Engineer: The target is PyrR, the bifunctional pyr operon regulator and uracil phosphoribosyltransferase from Betaproteobacteria: MTGNGEQGKAKAAGAAGHLMLDAEALYRELVQGVAALLGPASRLVGITSGGAWLAETRLPFDVNAAQVIVLDDVLYTGRTIRAVVNELFDYGRPASVKLAVLVDRGGRELPIQADFAAARVSVAASQSLALERDAAGAFAFELRARP

The starting nanobody, numbered sequentially along its chain, is: QVQLVESGGGSVQAGGSLRLSCAASGNTSYILAYGWFRQAPGKEREGVAALSSFNGSTYYADSVKGRFTVSLDNAKNTVYLQMNSLKPEDTALYYCAALELVFVPGGGTFRRKYYWGQGTQVTVSA

Here is the predicted structure of the unmutated complex.
């Protein structure tokens, strides 16, 4: 049984470089959260940079009656998620669409919420938050200035 | 990397029982679920049983409900399939599978990855 309710929260350090989050722990939390949402009929859908989505089977699956779980690393304005949901409904009528993310960074511009978020942080609008592997191969969050 | 090794297959008469084991090795921290699949000659591979790594929730194909039980021993990283009241139609090559959630850096996405064992034969004679 995963921890319920409030996921880990962290404050950004403010300087360029690594955010003080334990990304590996949050990734393990995400695995548990997705496993709790997952059923035999579920389809996992990842989101690339720029709002495209990729079905795990590499082709459009039959969206009708599918229980879709959308996966993203960072939830910000919600605009990317809205675009993915619109695109899914262009292919058919899913039975449900749920959202799981590593980090909810706030700054929502649409009424969109994740069904699971491993952490919630506050990130300035002038910054972006990215999940990367560091030199040792471990996951780390990187806080960058936006162009 | 996750490696899966099945064992426990064999021949048994109808009404008998077998217990399959699937030893998982490597980094299992990101496994979402384990499952058992089977494939009879000339037929498609079908799901038999599955188990969530998080809460132990189980799923069974209708053809095996009440006869088969899937379980996980976390200490041994071993998934079991207890098969009771076996029937000739249960004859098949049985595969263990693990579903991993993978993050692909640079791409910014999560993907699923299946790991499969080599399979273990179960033969049920009338």
């Amino acid at each position: 049984m995963t921890g319920n309710g409030e996921q880990g929260k962290a404050k950004a350090a403010g300087a360029a470089g690594h955010l003080m989050l334990d990304a590996e722990a949050l990734y393990r939390e995400l695995v548990q959260g997705v496993a709790a949402l997952l059923g035999p009929a579920s389809r996992l859908v990842g989101i690339t940079s720029g709002g495209a989505w990729l079905a795990e089977t590499r082709l459009p699956f039959d969206v009708n009656a599918a229980q879709v779980i959308v996966l993203d690393d960072v939830l910000y304005t919600g605009r990317t998620i809205r675009a993915v949901v619109n695109e899914l409904f262009d292919y058919g009528r899913p039975a449900s669409v749920k959202l799981a993310v590593l980090v909810d960074r706030g700054g929502r511009e649409l009424p969109i919420q994740a069904d699971f978020a491993a952490a919630r942080v506050s990130v300035a609008a002038s910054q972006s938050l990215a999940l990367e592997r560091d030199a040792a191969g471990a996951f780390a969050f990187e806080l960058r200035a936006r162009p | 990397q996750v490696q899966l090794v099945e064992s426990g297959g064999g021949s048994v008469q109808a009404g008998g029982s077998l217990r399959l084991s699937c030893a998982a090795s490597g980094n299992t921290s990101y496994i979402l679920a384990y499952g058992w699949f089977r494939q009879a000659p000339g037929k498609e591979r079908e799901g038999v049983a599955a188990l969530s790594s998080f809460n132990g929730s189980t799923y069974y194909a209708d053809s095996v409900k009440g006869r088969f039980t899937v379980s996980l021993d976390n200490a041994k990283n071993t998934v079991y399939l207890q098969m009771n009241s076996l029937k000739p139609e249960d004859t098949a090559l049985y595969y263990c599978a693990a579903l991993e959630l993978v993050f692909v850096p640079g791409g910014g996405t999560f993907r699923r990855k299946y790991y499969w064992g080599q399979g273990t034969q179960v033969t049920v004679s009338a």

How does it sit?

Analyst: All structures and outcomes here are computed from modelled interfaces, not measured. The binder's Tyr30 and Leu32 in CDR1 and Phe54 in CDR2 lie along the target helix spanning Glu24 to Ala35. In CDR3, Leu101, Phe103 and Phe110 gather around the target's Tyr27, while Thr109 hydrogen-bonds to the target's Ile47 backbone.

Engineer: Do the mutations L99V and G108D favour or disfavour complex formation?

Analyst: They strongly disfavour it in the prediction, leaving no reliable pose. In CDR3, Leu99 only grazes the target's Leu38, and Gly108 lies near its Asp72 and Asp73. Another acid there might be crowded or repelled.

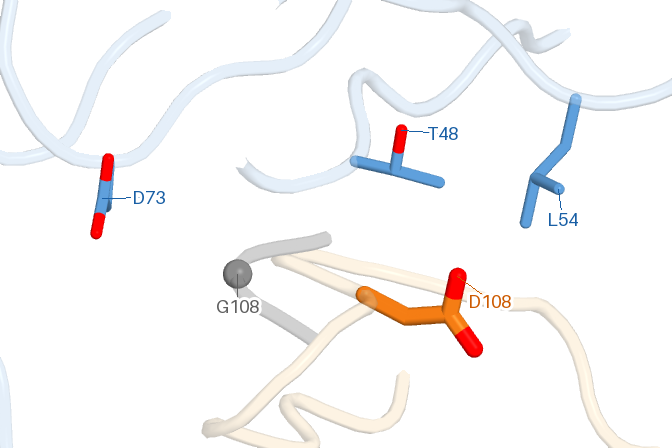
G108D near the target's Thr48, Leu54 and Asp73, with the old side chain gray, the new one orange and target residues blue. Dashes in these pictures mark polar contacts in a single prediction; only those that persist from model to model count as bonds in the text.

Engineer: With F54M and F103Y, is the candidate a worse binder than the starting design?

Analyst: No, predicted binding is about the same. Met54 keeps the target's Gln32 and Ala35 but loses Ala36. Tyr103 gains a hydrogen bond to the target's Asp73 but stops packing against Tyr27. Gains and losses may cancel, and neither mutation is kept.

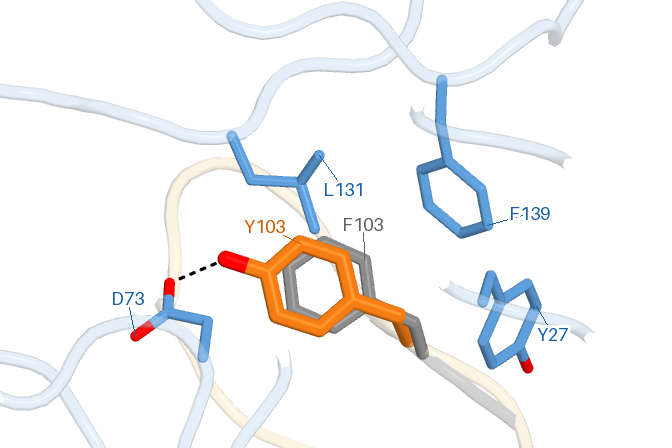
F103Y beside the target's Tyr27, Asp73, Leu131 and Phe139.

Engineer: If I introduce S57D and G107R, what happens to binding?

Analyst: Predicted binding decreases, and the placement becomes uncertain. Ser57 in CDR2 has no stable contact, and Gly107 in CDR3 only skims the target's Ile47 to Ser49. Those contacts don't explain the loss.

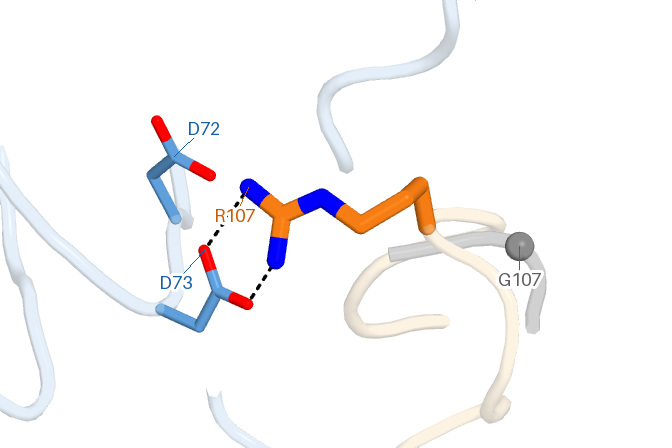
G107R near the target's Asp72 and Asp73.

Engineer: Is complex formation favoured by Y30I and G108S?

Analyst: It is predicted to be heavily disfavoured, with no dependable pose. Tyr30 hydrogen-bonds to the target's Glu24 and rests on Tyr27, Arg28 and Val31. Isoleucine cannot make that bond, though losing the flexibility of Gly108 could also matter.

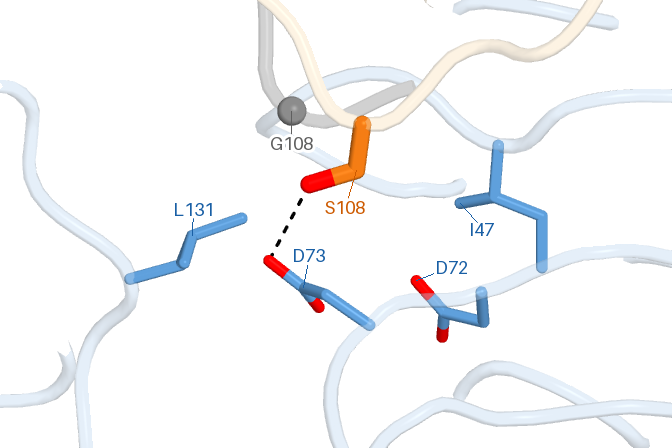
G108S near the target's Ile47, Asp72, Asp73 and Leu131.

Engineer: Do Y59V and F103H make a worse binder?

Analyst: Yes, far worse in the prediction, and no convincing pose emerges. Tyr59 in CDR2 covers the target's Pro40, and Phe103 meets its Leu131 and Phe139. Shorter valine and more polar histidine may suit those greasy surfaces poorly.

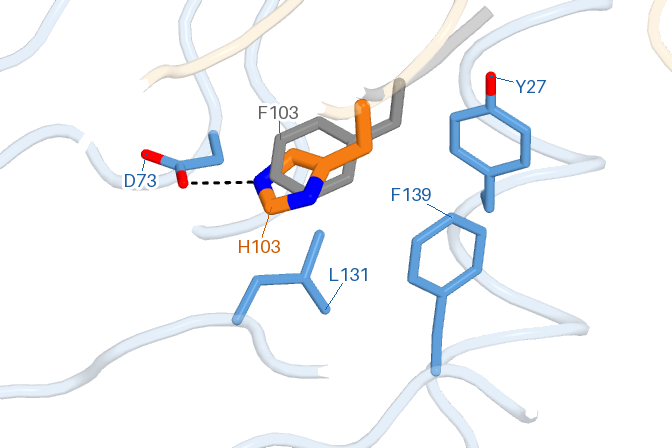
F103H beside the target's Tyr27, Asp73, Leu131 and Phe139.

Engineer: What happens to binding with Y59W and P105L?

Analyst: Predicted binding stays put. Trp59 covers the target's Pro40 as tyrosine does. In CDR3, Leu105 adds the target's Glu132 to proline's contact with Arg133, without evident benefit. The starting design stays.

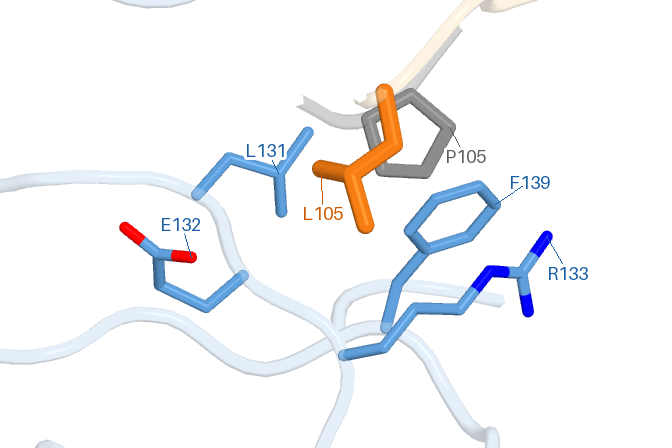
P105L beside the target's Leu131, Glu132, Arg133 and Phe139.

Engineer: Do S52N and P105F favour or disfavour the complex?

Analyst: They favour it in the prediction, making this the best design so far. In CDR2, Ser52 only brushes the target's Ala35, whereas Asn52 hydrogen-bonds to its backbone. Phe105 reaches beyond the target's Arg133 to Glu132 and Phe139, plausibly a useful aromatic pairing. Either could help, although the binder's Leu101 loses its packing on Tyr27.

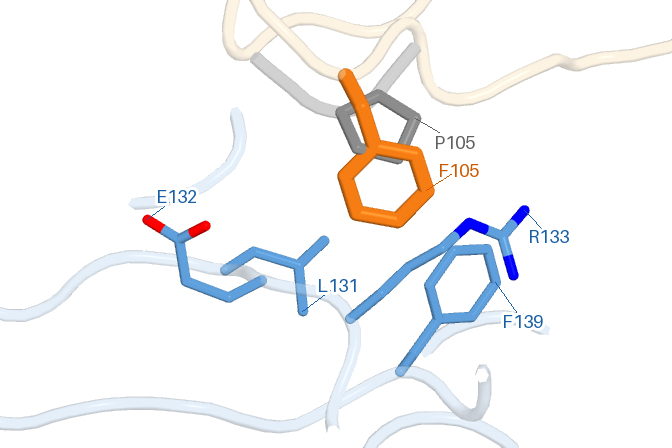
P105F beside the target's Leu131, Glu132, Arg133 and Phe139.

Engineer: Is that design a worse binder after L101Y and T109K?

Analyst: Yes, it is predicted to bind much worse, without a credible pose. Leu101 nestles against the target's Leu30 and Val31, and Thr109 against Gly46 and Ile47. A bulky phenol or a long charged chain may not fit.

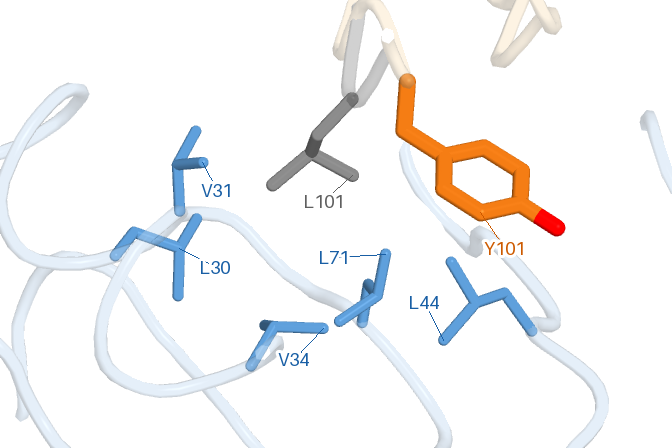
L101Y among the target's Leu30, Val31, Val34, Leu44 and Leu71.

Engineer: Suppose I introduce L32E and V102H. How does binding respond?

Analyst: Predicted binding drops sharply, and the pose is unresolved. Leu32 covers the target's Val31, Val34 and Ala35, where burying a charge is probably costly. Val102 in CDR3 hardly meets the target's Tyr27, so histidine's part is unclear.

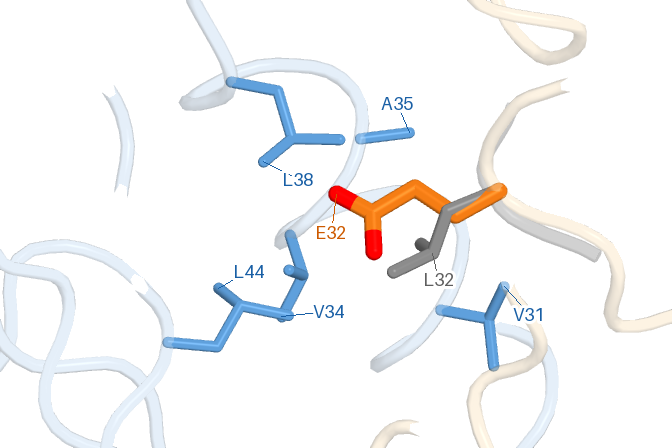
L32E, overlaid on the earlier pose, near the target's Val31, Val34, Ala35 and Leu38.

Engineer: Is formation favoured or disfavoured by S29K and Y30N?

Analyst: Strongly disfavoured, by prediction, with no trustworthy placement. Ser29 in CDR1 only grazes the target's Val31. Asparagine at 30 can hydrogen-bond, but probably lacks tyrosine's reach to the target's Glu24 and its broad packing face.

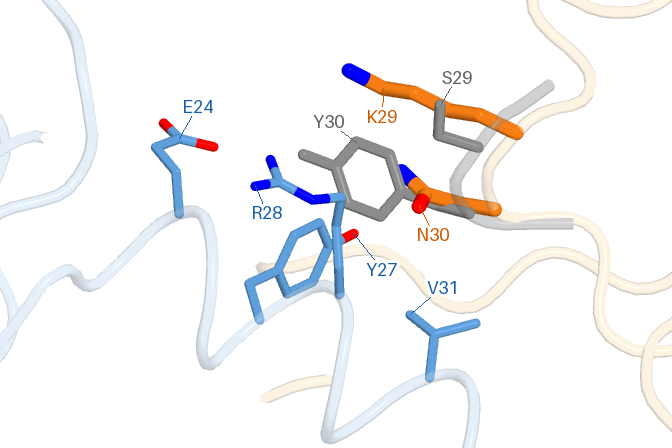
Y30N and S29K near the target's Glu24, Tyr27, Arg28 and Val31.

Engineer: With Y30R and N52M, does it bind worse than the best design so far?

Analyst: Yes, far worse as modelled, with no settled pose. Arginine might reach the target's Glu24, but lacks the ring and would neighbour its Arg28. Methionine cannot reproduce Asn52's side-chain hydrogen bonding.

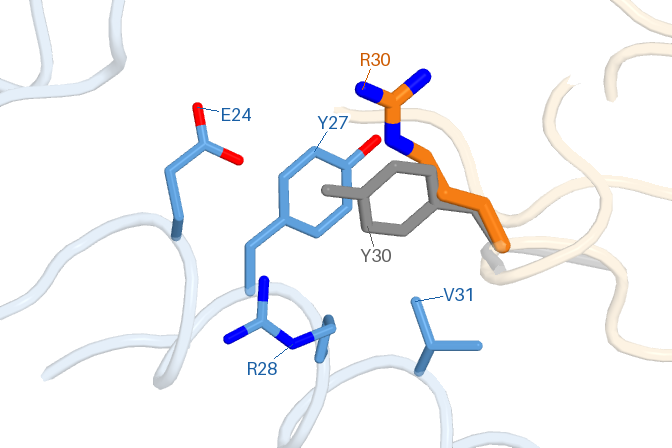
Y30R, overlaid on the earlier pose, near the target's Glu24, Tyr27, Arg28 and Val31.

Engineer: What if I introduce G107R and R112D?

Analyst: Predicted binding increases, and both are carried forward. Arg107 keeps the backbone hydrogen bond that glycine now makes with the target's Ser49, and adds packing on Thr48. In CDR3, Asp112 rests on the target's Leu44, which arginine only skims, though that hardly explains a preference for an acid. G107R fares worse alongside S57D in the starting design, so its partner or background seems to matter.

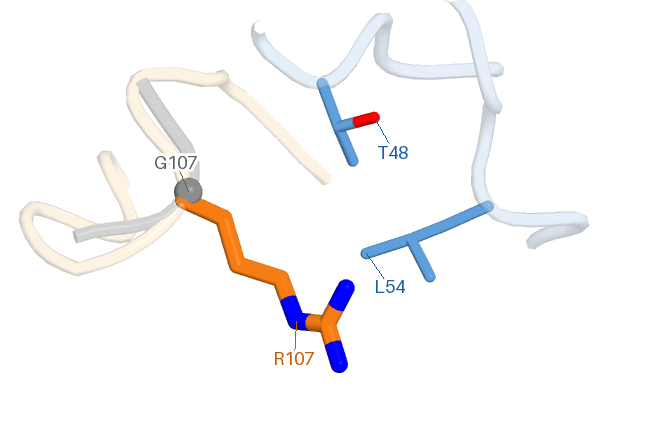
G107R near the target's Thr48 and Leu54.

Engineer: Do L101F and T109W favour the complex?

Analyst: They are predicted to disfavour it greatly. Phe101 adds packing on the target's Tyr27, but loses leucine's backbone hydrogen bond to it. Trp109 trades the bond to the target's Ile47 for contact with Thr48. The pose shifts, and the binder's Phe103 leaves Leu131 and Phe139, suggesting that the extra bulk displaces the loop.

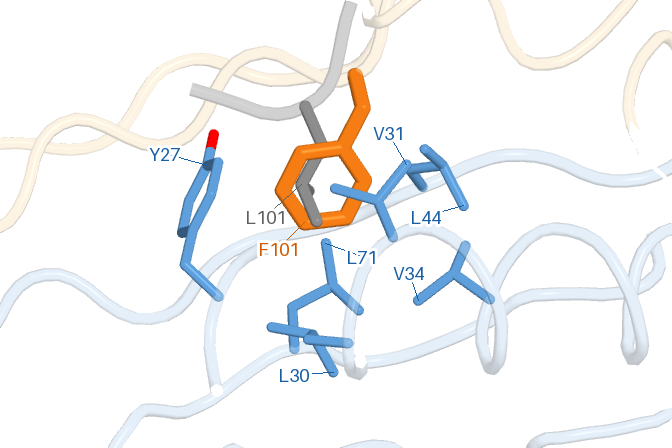
L101F among the target's Tyr27, Leu30, Val31, Val34 and Leu71.

Engineer: Is it a worse binder after G35D and F110W?

Analyst: Yes, predicted binding is worse. Position 35 in CDR1 makes no lasting target contact either way. Trp110 keeps most of phenylalanine's pocket, including the target's Tyr27, Leu30 and Leu71, but loses Asp73, while the binder's Phe105 loses Phe139. The ring may be too large, or Asp35 may disturb the nanobody itself.

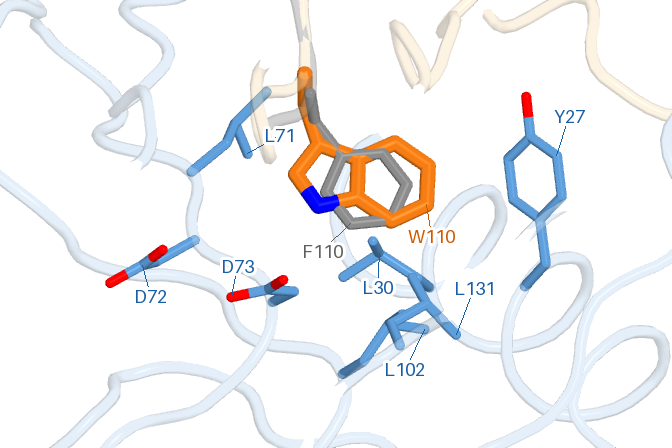
F110W among the target's Tyr27, Leu30, Leu71, Asp73 and Leu102.

Engineer: What happens to binding if L32D and F103I go in?

Analyst: Predicted binding falls steeply, leaving no reliable pose. Aspartate, like glutamate, brings charge to Leu32's nonpolar patch, and isoleucine removes the ring lying against the target's Tyr27, Leu131 and Phe139. Either could be responsible.

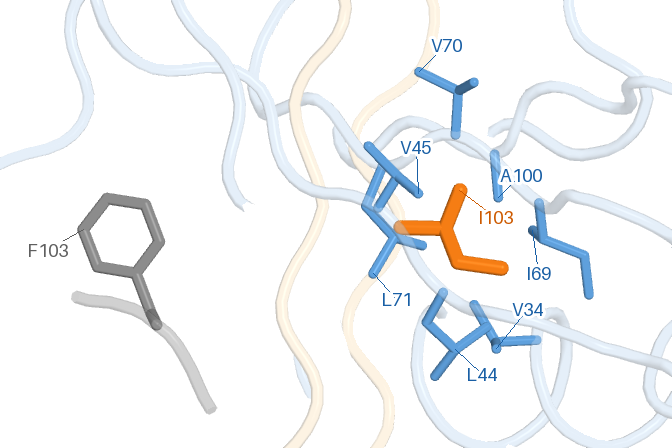
F103I, overlaid on the earlier pose, with the target's Val34, Leu44, Ile69 and Leu71.

Engineer: Are L99V and L101I favourable for complex formation?

Analyst: No, the prediction disfavours them. Val99 loses a faint contact with the target's Leu38. Ile101 keeps the backbone bond to the target's Tyr27 but loses Leu30 and Val31, and the binder's Tyr30 loses its bond to Glu24. Leucine's shape, beyond its hydrophobicity, may matter.

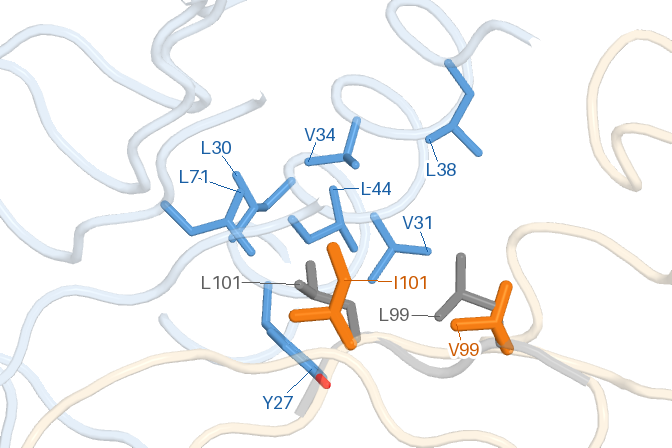
L101I and L99V near the target's Tyr27, Leu30, Val31, Leu38 and Leu71.

Engineer: With F54V and V102I, is it worse than the best design so far?

Analyst: No, it is predicted to bind better, so both are kept. Val54 retains the target's Gln32 and Ala35 while giving up Val31, and Ile102, like valine, scarcely meets Tyr27. The binder's Leu101 regains packing on Tyr27, so the benefit may be indirect.

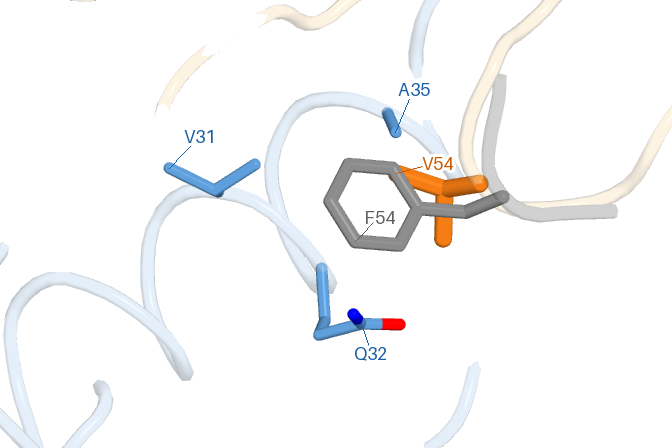
F54V beside the target's Val31, Gln32 and Ala35.

Engineer: Which design is best overall?

Analyst: That one, carrying S52N, F54V, V102I, P105F, G107R and R112D. Its modelled interface is confident, and its predicted binding is far better than the start's.

Its sequence is: QVQLVESGGGSVQAGGSLRLSCAASGNTSYILAYGWFRQAPGKEREGVAALNSVNGSTYYADSVKGRFTVSLDNAKNTVYLQMNSLKPEDTALYYCAALELIFVFGRGTFRDKYYWGQGTQVTVSA

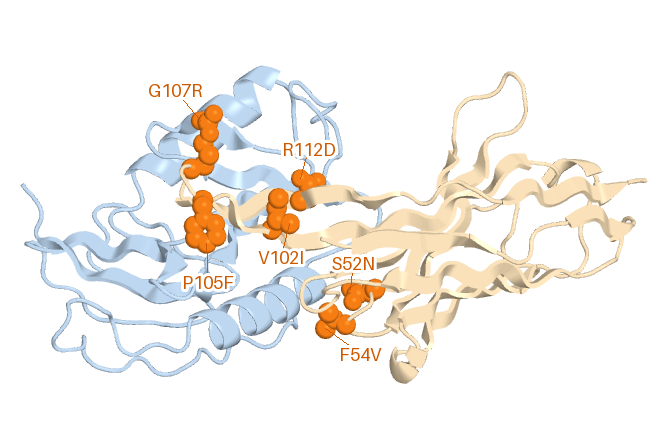
The final complex, with the target pale blue, the binder pale orange and side chains that differ from the start as orange spheres.

Engineer: What does this target want from a binder?

Analyst: The predictions favor a closely fitted hydrophobic core, with the binder's Leu32, Leu101 and Phe110 against the target's helix and nearby Leu71. They favor aromatic rings at binder positions 103 and 105, beside the target's Phe139. Hydrogen bonds hold the edges: binder Tyr30 to target Glu24, and Asn52 and Thr109 to the backbones of Ala35 and Ile47. Binder position 54 needs no ring, and 59 accepts tyrosine or tryptophan.

Candidates fare worse with acids at 32, replacements for Tyr30, Leu101 or Gly108, or extra bulk at 109 or 110. Since every mutation comes paired with another, these preferences remain inferences.